The target is an ABM domain-containing protein from Pseudomonadota.

Target sequence: MKNLVIVSFPAKVETLDQLKELLEAALPDTRSFDGCISVRTFIEESSNTIHLIEDWETLEHQANYLSWRIETGLLDLLEPLLLGGASSLKATICGPELTDI

Starting nanobody sequence: QLQLQESGPGLVKPSETLSLTCTVSGGSINYSFLYLSWIRQPPGKGLEWIGHIDYDGNTKYNPSLENRVTISVDTSKNQFSLKLSSVTAADTAVYYCARRPASSLDPLSSNYRGQGTLVTVSS

Folding the sequences together gives this model.
Amino acid sequence: MKNLVIVSFPAKVETLDQLKELLEAALPDTRSFDGCISVRTFIEESSNTIHLIEDWETLEHQANYLSWRIETGLLDLLEPLLLGGASSLKATICGPELTDI
Amino acid sequence: QLQLQESGPGLVKPSETLSLTCTVSGGSINYSFLYLSWIRQPPGKGLEWIGHIDYDGNTKYNPSLENRVTISVDTSKNQFSLKLSSVTAADTAVYYCARRPASSLDPLSSNYRGQGTLVTVSS
Repeated sequence: MKNLVIVSFPAKVETLDQLKELLEAALPDTRSFDGCISVRTFIEESSNTIHLIEDWETLEHQANYLSWRIETGLLDLLEPLLLGGASSLKATICGPELTDI
Repeated sequence: QLQLQESGPGLVKPSETLSLTCTVSGGSINYSFLYLSWIRQPPGKGLEWIGHIDYDGNTKYNPSLENRVTISVDTSKNQFSLKLSSVTAADTAVYYCARRPASSLDPLSSNYRGQGTLVTVSS
């Protein structure tokens, strides 16, 4: 079953390219992480925000992945790149698709 | 390094309000993907989730406690707090503050947890 998590990275104008490079380097490990089904990437141009559309086998798999990224320093790398620092990173936890609407 | 430290009175009289503060150092509490939670362990029993608060200020509480619990955040001090009203001897426990990924469905899970502080409810 696919569980949706949307992760949004609002970049500073001057660091958008650096954020793209960071994500390009990081996403292979994300896609191979236990329980990751897929990650698609999109840019919302009006806000310089990169959105990751993540499908996970369970939400707990994504939680384990996020914990691993935090422990290995992702927030420190994001701090200079995001408008408002790493605390502006947003995760929208949707979970499984609603199949009755 | 990220650390969470509980503080507050270790002795509370019955019917009064238990009040604890968690101070977070070495990291921020302002992340939308993390919950800030309170957990307790009564003597000789397992861990019990009290509740959590998210970045937006939304709270969720253990239904068995929800009428007596308030969790709040003070981002300017990098702190969050617990108030538990109308305490009895059953509320004697070691209280822990914790930080948990929002996507984790286990309310007792945590990336980081404080050392715990004993609160005794006694006349």

Every structure and binding outcome described here is a computed prediction, not a measurement.

The first variant carries N111→D in the binder's CDR3 (numbering is sequential along each chain). N111 hydrogen-bonds to target S67. As far as predicted binding goes, the mutation is beneficial, and this becomes the running best. D111 keeps the bond and also packs against S67, which may explain the gain. Binder L105 meanwhile trades a backbone hydrogen bond to target E60 for contact with L59.

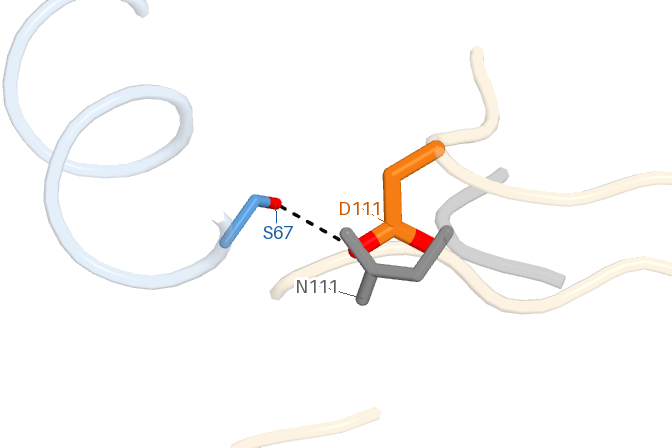
N111→D beside target S67, with the old side chain gray, the new one orange and the target blue. Only one of the repeated predictions is pictured each time, with dashes for its possible hydrogen bonds; a bond that most other predictions lack is treated as absent in the text.

Next come N30→S, Y31→I and L34→F in CDR1. N30 grazes target S87, Y31 rests on L75, A86 and S87, and L34 lies by I70. Predicted affinity weakens sharply, and no reliable pose emerges. Reshaping this largely hydrophobic contact may spoil its fit, but no single mutation can be blamed.

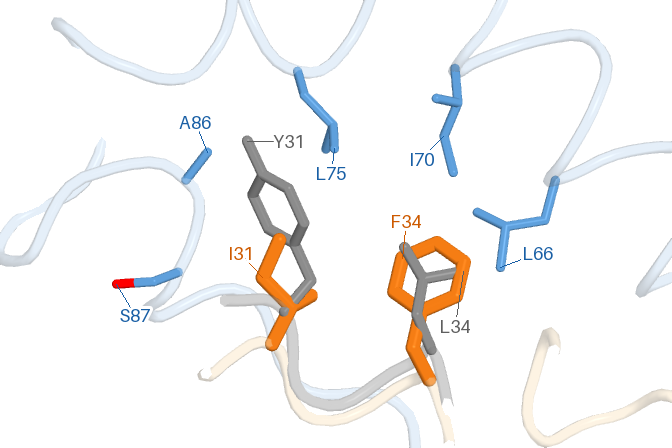
Y31→I and L34→F with target L66, I70, L75, A86 and S87.

S32→D alters a CDR1 serine that, in the running best, only brushes target L89 and K90. It appears inconsequential for modelled binding and is not kept. D32 packs against K90, forms a salt bridge with it and hydrogen-bonds to the A91 backbone. The cost of desolvating a carboxylate may cancel these gains.

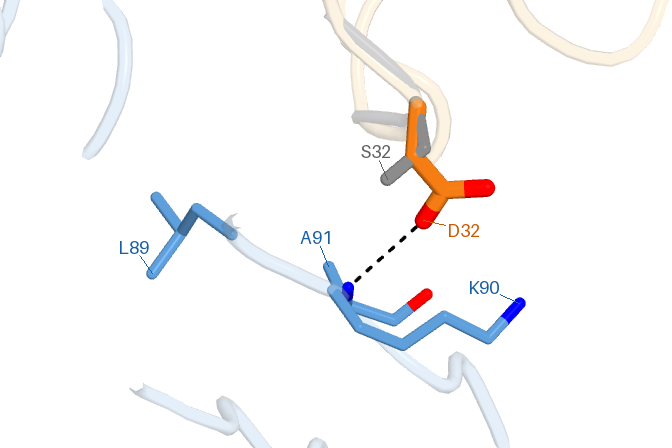
S32→D with target L89, K90 and A91.

D56→W replaces a CDR2 residue that has no consistent target contact. With this mutation, affinity is expected to decrease. The binder can no longer be placed with confidence, perhaps because the bulky indole crowds the interface or disturbs its own loop.

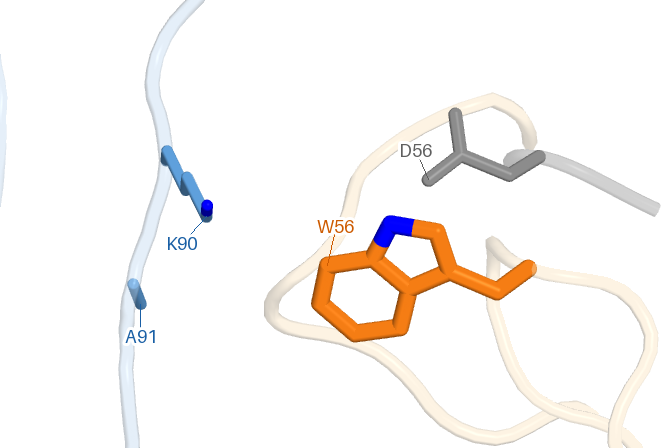
D56→W with target K90 and A91.

S103→T adds a methyl group in CDR3, where the serine touches target L59 and I93 and hydrogen-bonds to Q62 and the A63 backbone. For predicted binding, the mutation is harmful. T103 retains both bonds and the I93 contact, but leans on A63 instead of L59. The site may be too snug for a branched side chain.

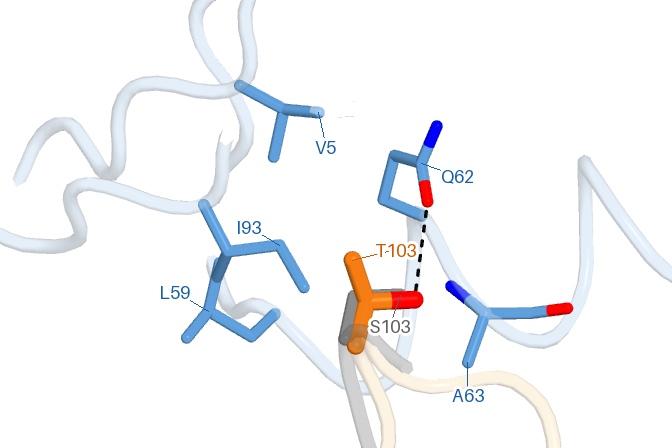
S103→T among target V5, L59, Q62, A63 and I93.

F33→E changes the CDR1 residue nestled among target L66, I70, L75 and L89. Where computed binding is concerned, it is severely detrimental. No dependable pose remains, probably because a charge is a poor substitute for an aromatic ring on this aliphatic patch.

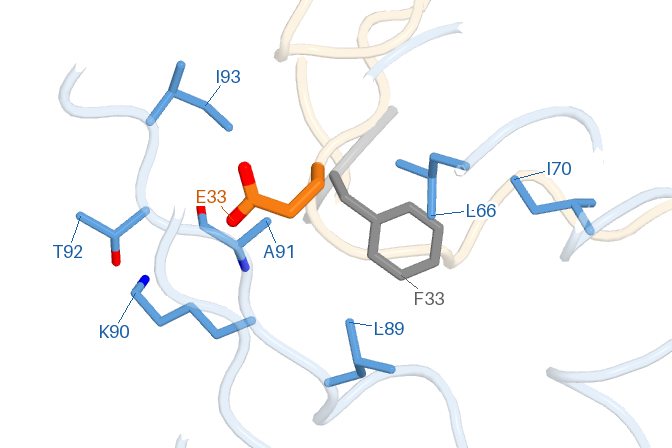
F33→E laid onto the earlier design's pose, near target L66, I70 and L89 through I93.

Y31→K and S103→M are tried together. Y31 covers target L75, A86 and S87, while S103 bonds to Q62 and A63. The pair greatly weakens predicted affinity and leaves the pose uncertain. Lost aromatic packing, lost hydrogen bonds and crowding by methionine are all plausible causes.

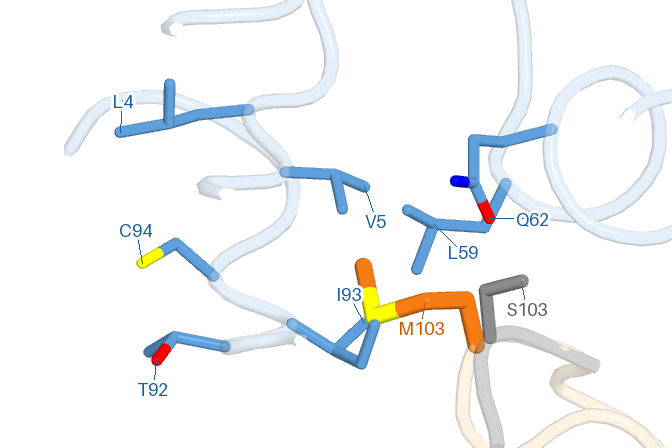
S103→M laid onto the earlier design's pose, with target residues including V5, L59, Q62 and I93.

P101→N and S103→P relocate a proline within CDR3. P101 sits against target A63, whose backbone is a partner of binder S103. The combination appears highly detrimental to modelled binding, with no convincing complex. Proline cannot supply the serine's hydroxyl, and moving the ring may also reshape the loop.

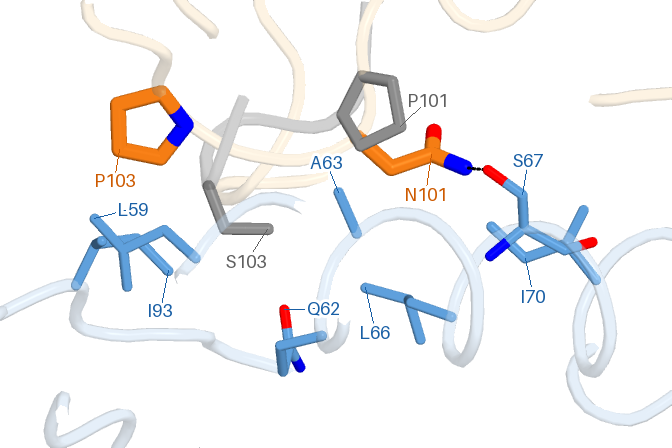
P101→N and S103→P with target L59, Q62, A63, L66, S67, I70 and I93.

S32→R and P101→Q lengthen two side chains, one skimming target L89 and K90 and the other touching A63. With both in place, affinity is predicted to fall steeply. The pose is unresolved, so contacts offer no explanation, though either longer polar group could be hard to accommodate.

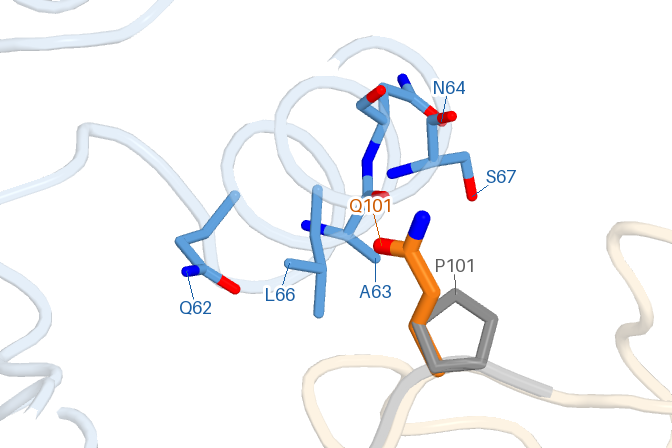
P101→Q laid onto the earlier design's pose, near target Q62, A63, N64, L66 and S67.

Y112→K is made on a running best that still carries only N111→D. This CDR3 tyrosine has marginal contact with target E71. For computed binding, the mutation is beneficial, and it is kept. K112 forms a salt bridge with E71, suggesting that a flexible cation suits this acidic spot better than a phenol.

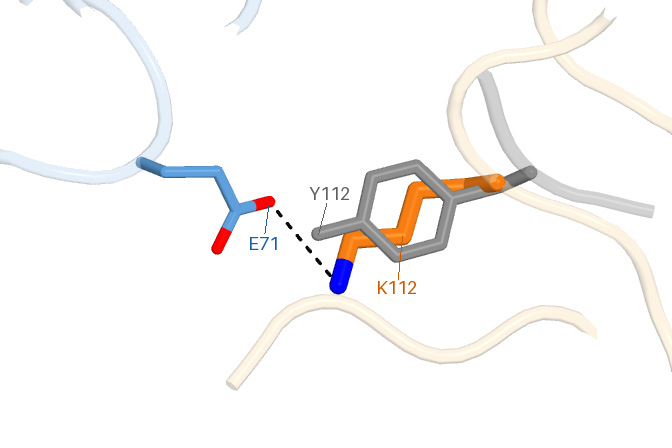
Y112→K beside target E71.

The following variant combines Y31→N, F33→G and K112→R. Y31 contacts target L75, A86 and S87, F33 contacts L66, L75 and L89, and K112 pairs with E71. In terms of predicted binding, the set is strongly detrimental, and no trustworthy pose is found. Since arginine preserves the charge, losing both aromatic rings is the likelier cause.

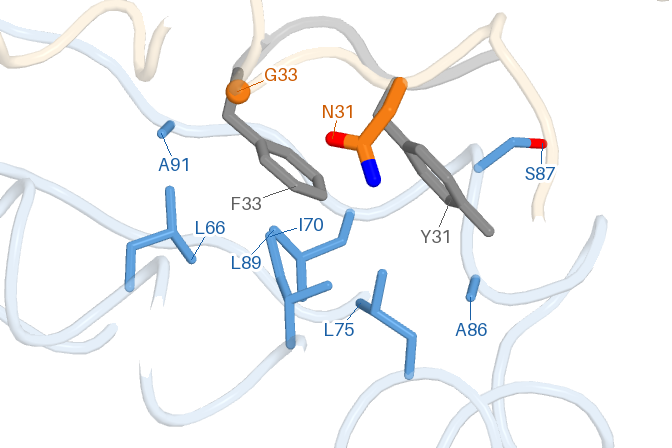
F33→G and Y31→N laid onto the earlier design's pose, with target L66, I70, L75, A86, S87, L89 and A91.

N30→D and P101→I alter residues that respectively graze target S87 and rest on A63. Together they improve predicted affinity and give a new running best. D30 remains peripheral, whereas I101 spans A63, L66 and S67. This broader packing on the helix probably supplies the gain, although it is not tested alone. Elsewhere, binder S32 gains a hydrogen bond to the target's L89 backbone, while binder Y31 and L34 loosen from S87 and I70, respectively.

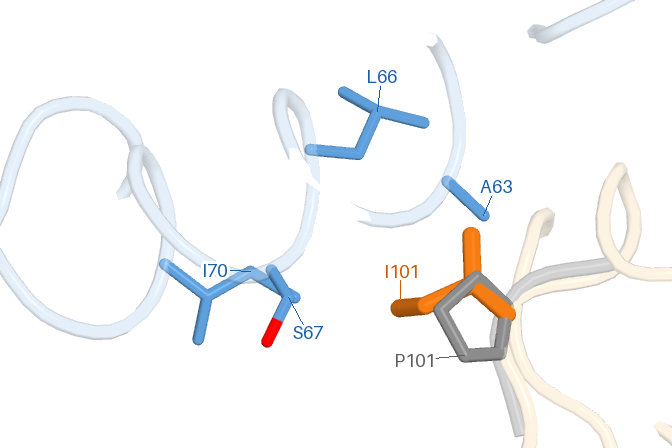
P101→I with target A63, L66, S67 and I70.

D30→L is then paired with S103→V. D30 scarcely reaches target S87, while S103 bonds to Q62 and A63 and touches I93. The pair appears very damaging to computed binding. L30 stays marginal, binder Y31 regains S87, and V103 packs against target V5, L59, Q62 and I93 without either hydrogen bond. Extra packing seemingly cannot replace a small hydroxyl-bearing side chain, though L30 may share the blame.

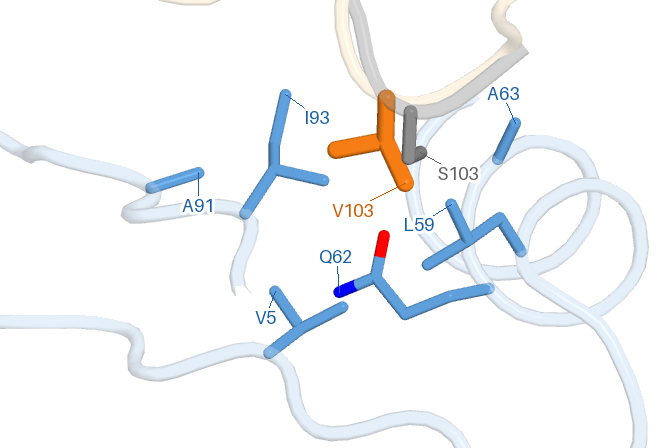
S103→V among target V5, L59, Q62, A63, A91 and I93.

D111→S shortens the side chain that packs against and hydrogen-bonds to target S67. After this change, affinity is expected to drop substantially. S111 hardly meets S67, and renewed contact between binder Y31 and target S87 does not compensate. Serine probably lacks the necessary reach, and the lost charge may matter too.

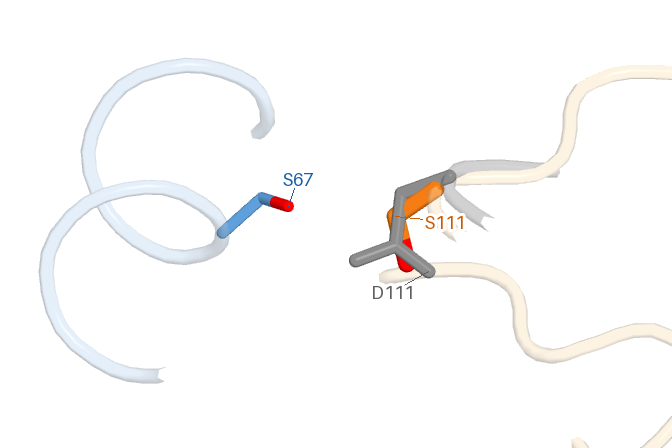
D111→S beside target S67.

D30→N and L36→W in CDR1 arrive with Y55→H in CDR2. D30 and Y55 lightly touch target S87, and L36 has no persistent target contact. For modelled binding, the trio is beneficial, and all are carried forward. N30 still only grazes S87, and neither W36 nor H55 steadily engages the target, although binder Y31 recovers its packing on S87. The contacts explain little, and the effect may be indirect, through loop support.

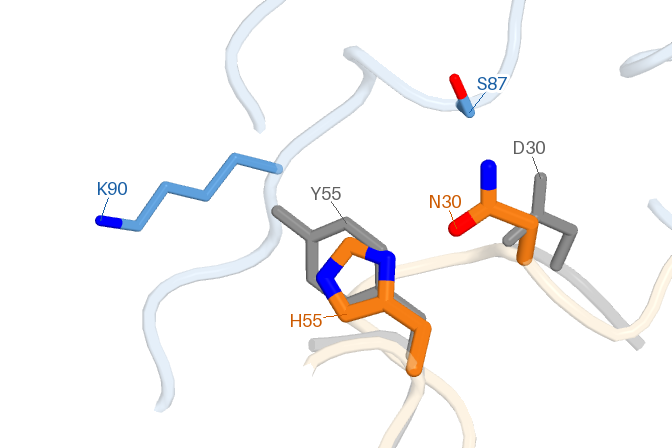
Y55→H and D30→N with target S87 and K90.

D111→N and K112→Y restore two starting residues where the running best engages target S67 and E71. As far as predicted binding goes, the reversal is markedly detrimental. N111 and Y112 hydrogen-bond to those same partners, but the packing and the salt bridge disappear. In line with the earlier single mutations, the charged residues seem the better match.

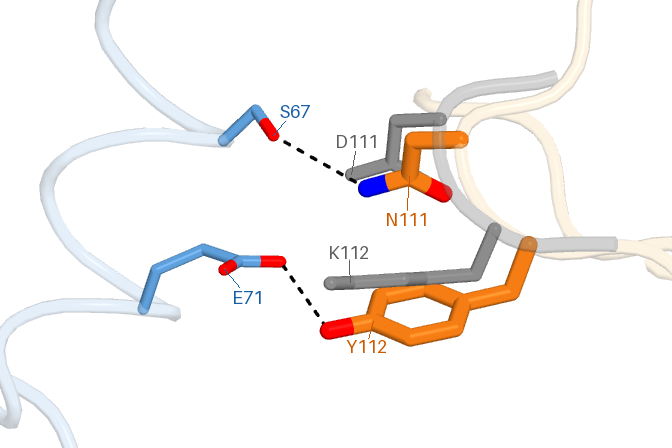
D111→N and K112→Y with target S67 and E71.

L34→I accompanies I101→N. L34 now merely brushes target I70, while I101 lies across A63, L66 and S67. These mutations weaken predicted affinity considerably. I34 keeps the faint contact, but N101 reaches only A63, which points to lost packing on the helix as the likelier cause.

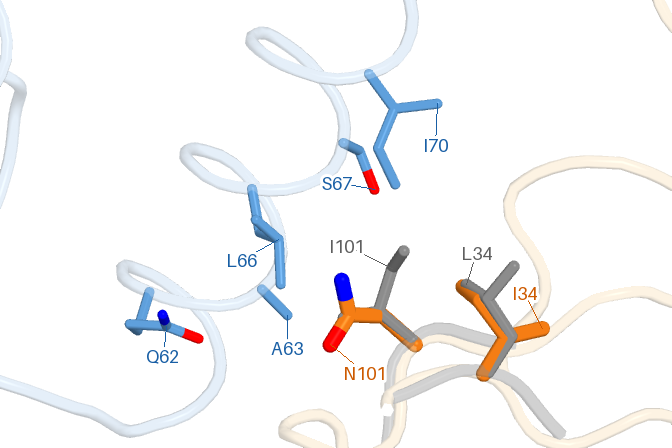
I101→N and L34→I with target Q62, A63, L66, S67 and I70.

The best design overall carries L36→W, Y55→H, P101→I, N111→D and Y112→K. It is predicted to bind far better than the starting nanobody, with a confidently modelled interface.

Final sequence: QLQLQESGPGLVKPSETLSLTCTVSGGSINYSFLYWSWIRQPPGKGLEWIGHIDHDGNTKYNPSLENRVTISVDTSKNQFSLKLSSVTAADTAVYYCARRIASSLDPLSSDKRGQGTLVTVSS

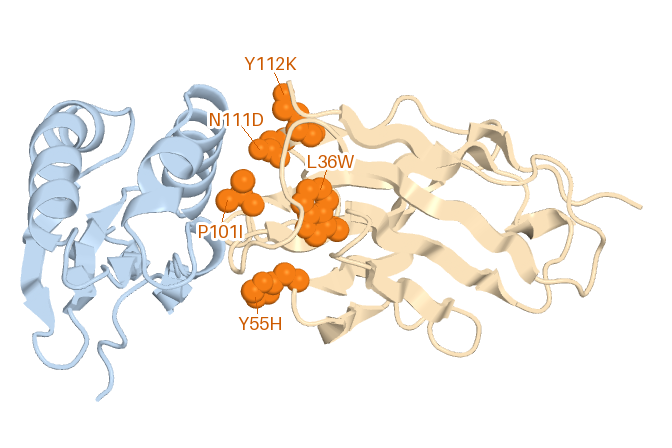
The final complex, with the target pale blue, the binder pale orange and side chains that differ from the start as orange spheres.

Against this target, the predictions favor aromatic packing from CDR1. Binder Y31 covers target L75, A86 and S87, and F33 covers L66, I70, L75 and L89, while the intervening S32 bonds to the L89 backbone. From CDR3 they favor a hydrophobic isoleucine at 101 against target A63, L66 and S67, a small serine at 103 bonding to Q62 and A63, aspartate at 111 for S67, and lysine at 112 for E71. Binder R99, S104 and L105 complete the interface at target E71, E60 and L59, respectively, but are never varied. W36 and H55 are favored only as part of a combination.

The predictions argue against an acid at binder position 33, tryptophan at 56, threonine at 103 and serine at 111. Less directly, combined mutations warn against removing the ring at 31, placing a polar amide at 101 or giving up the hydroxyl at 103, even when the replacement touches more of the target.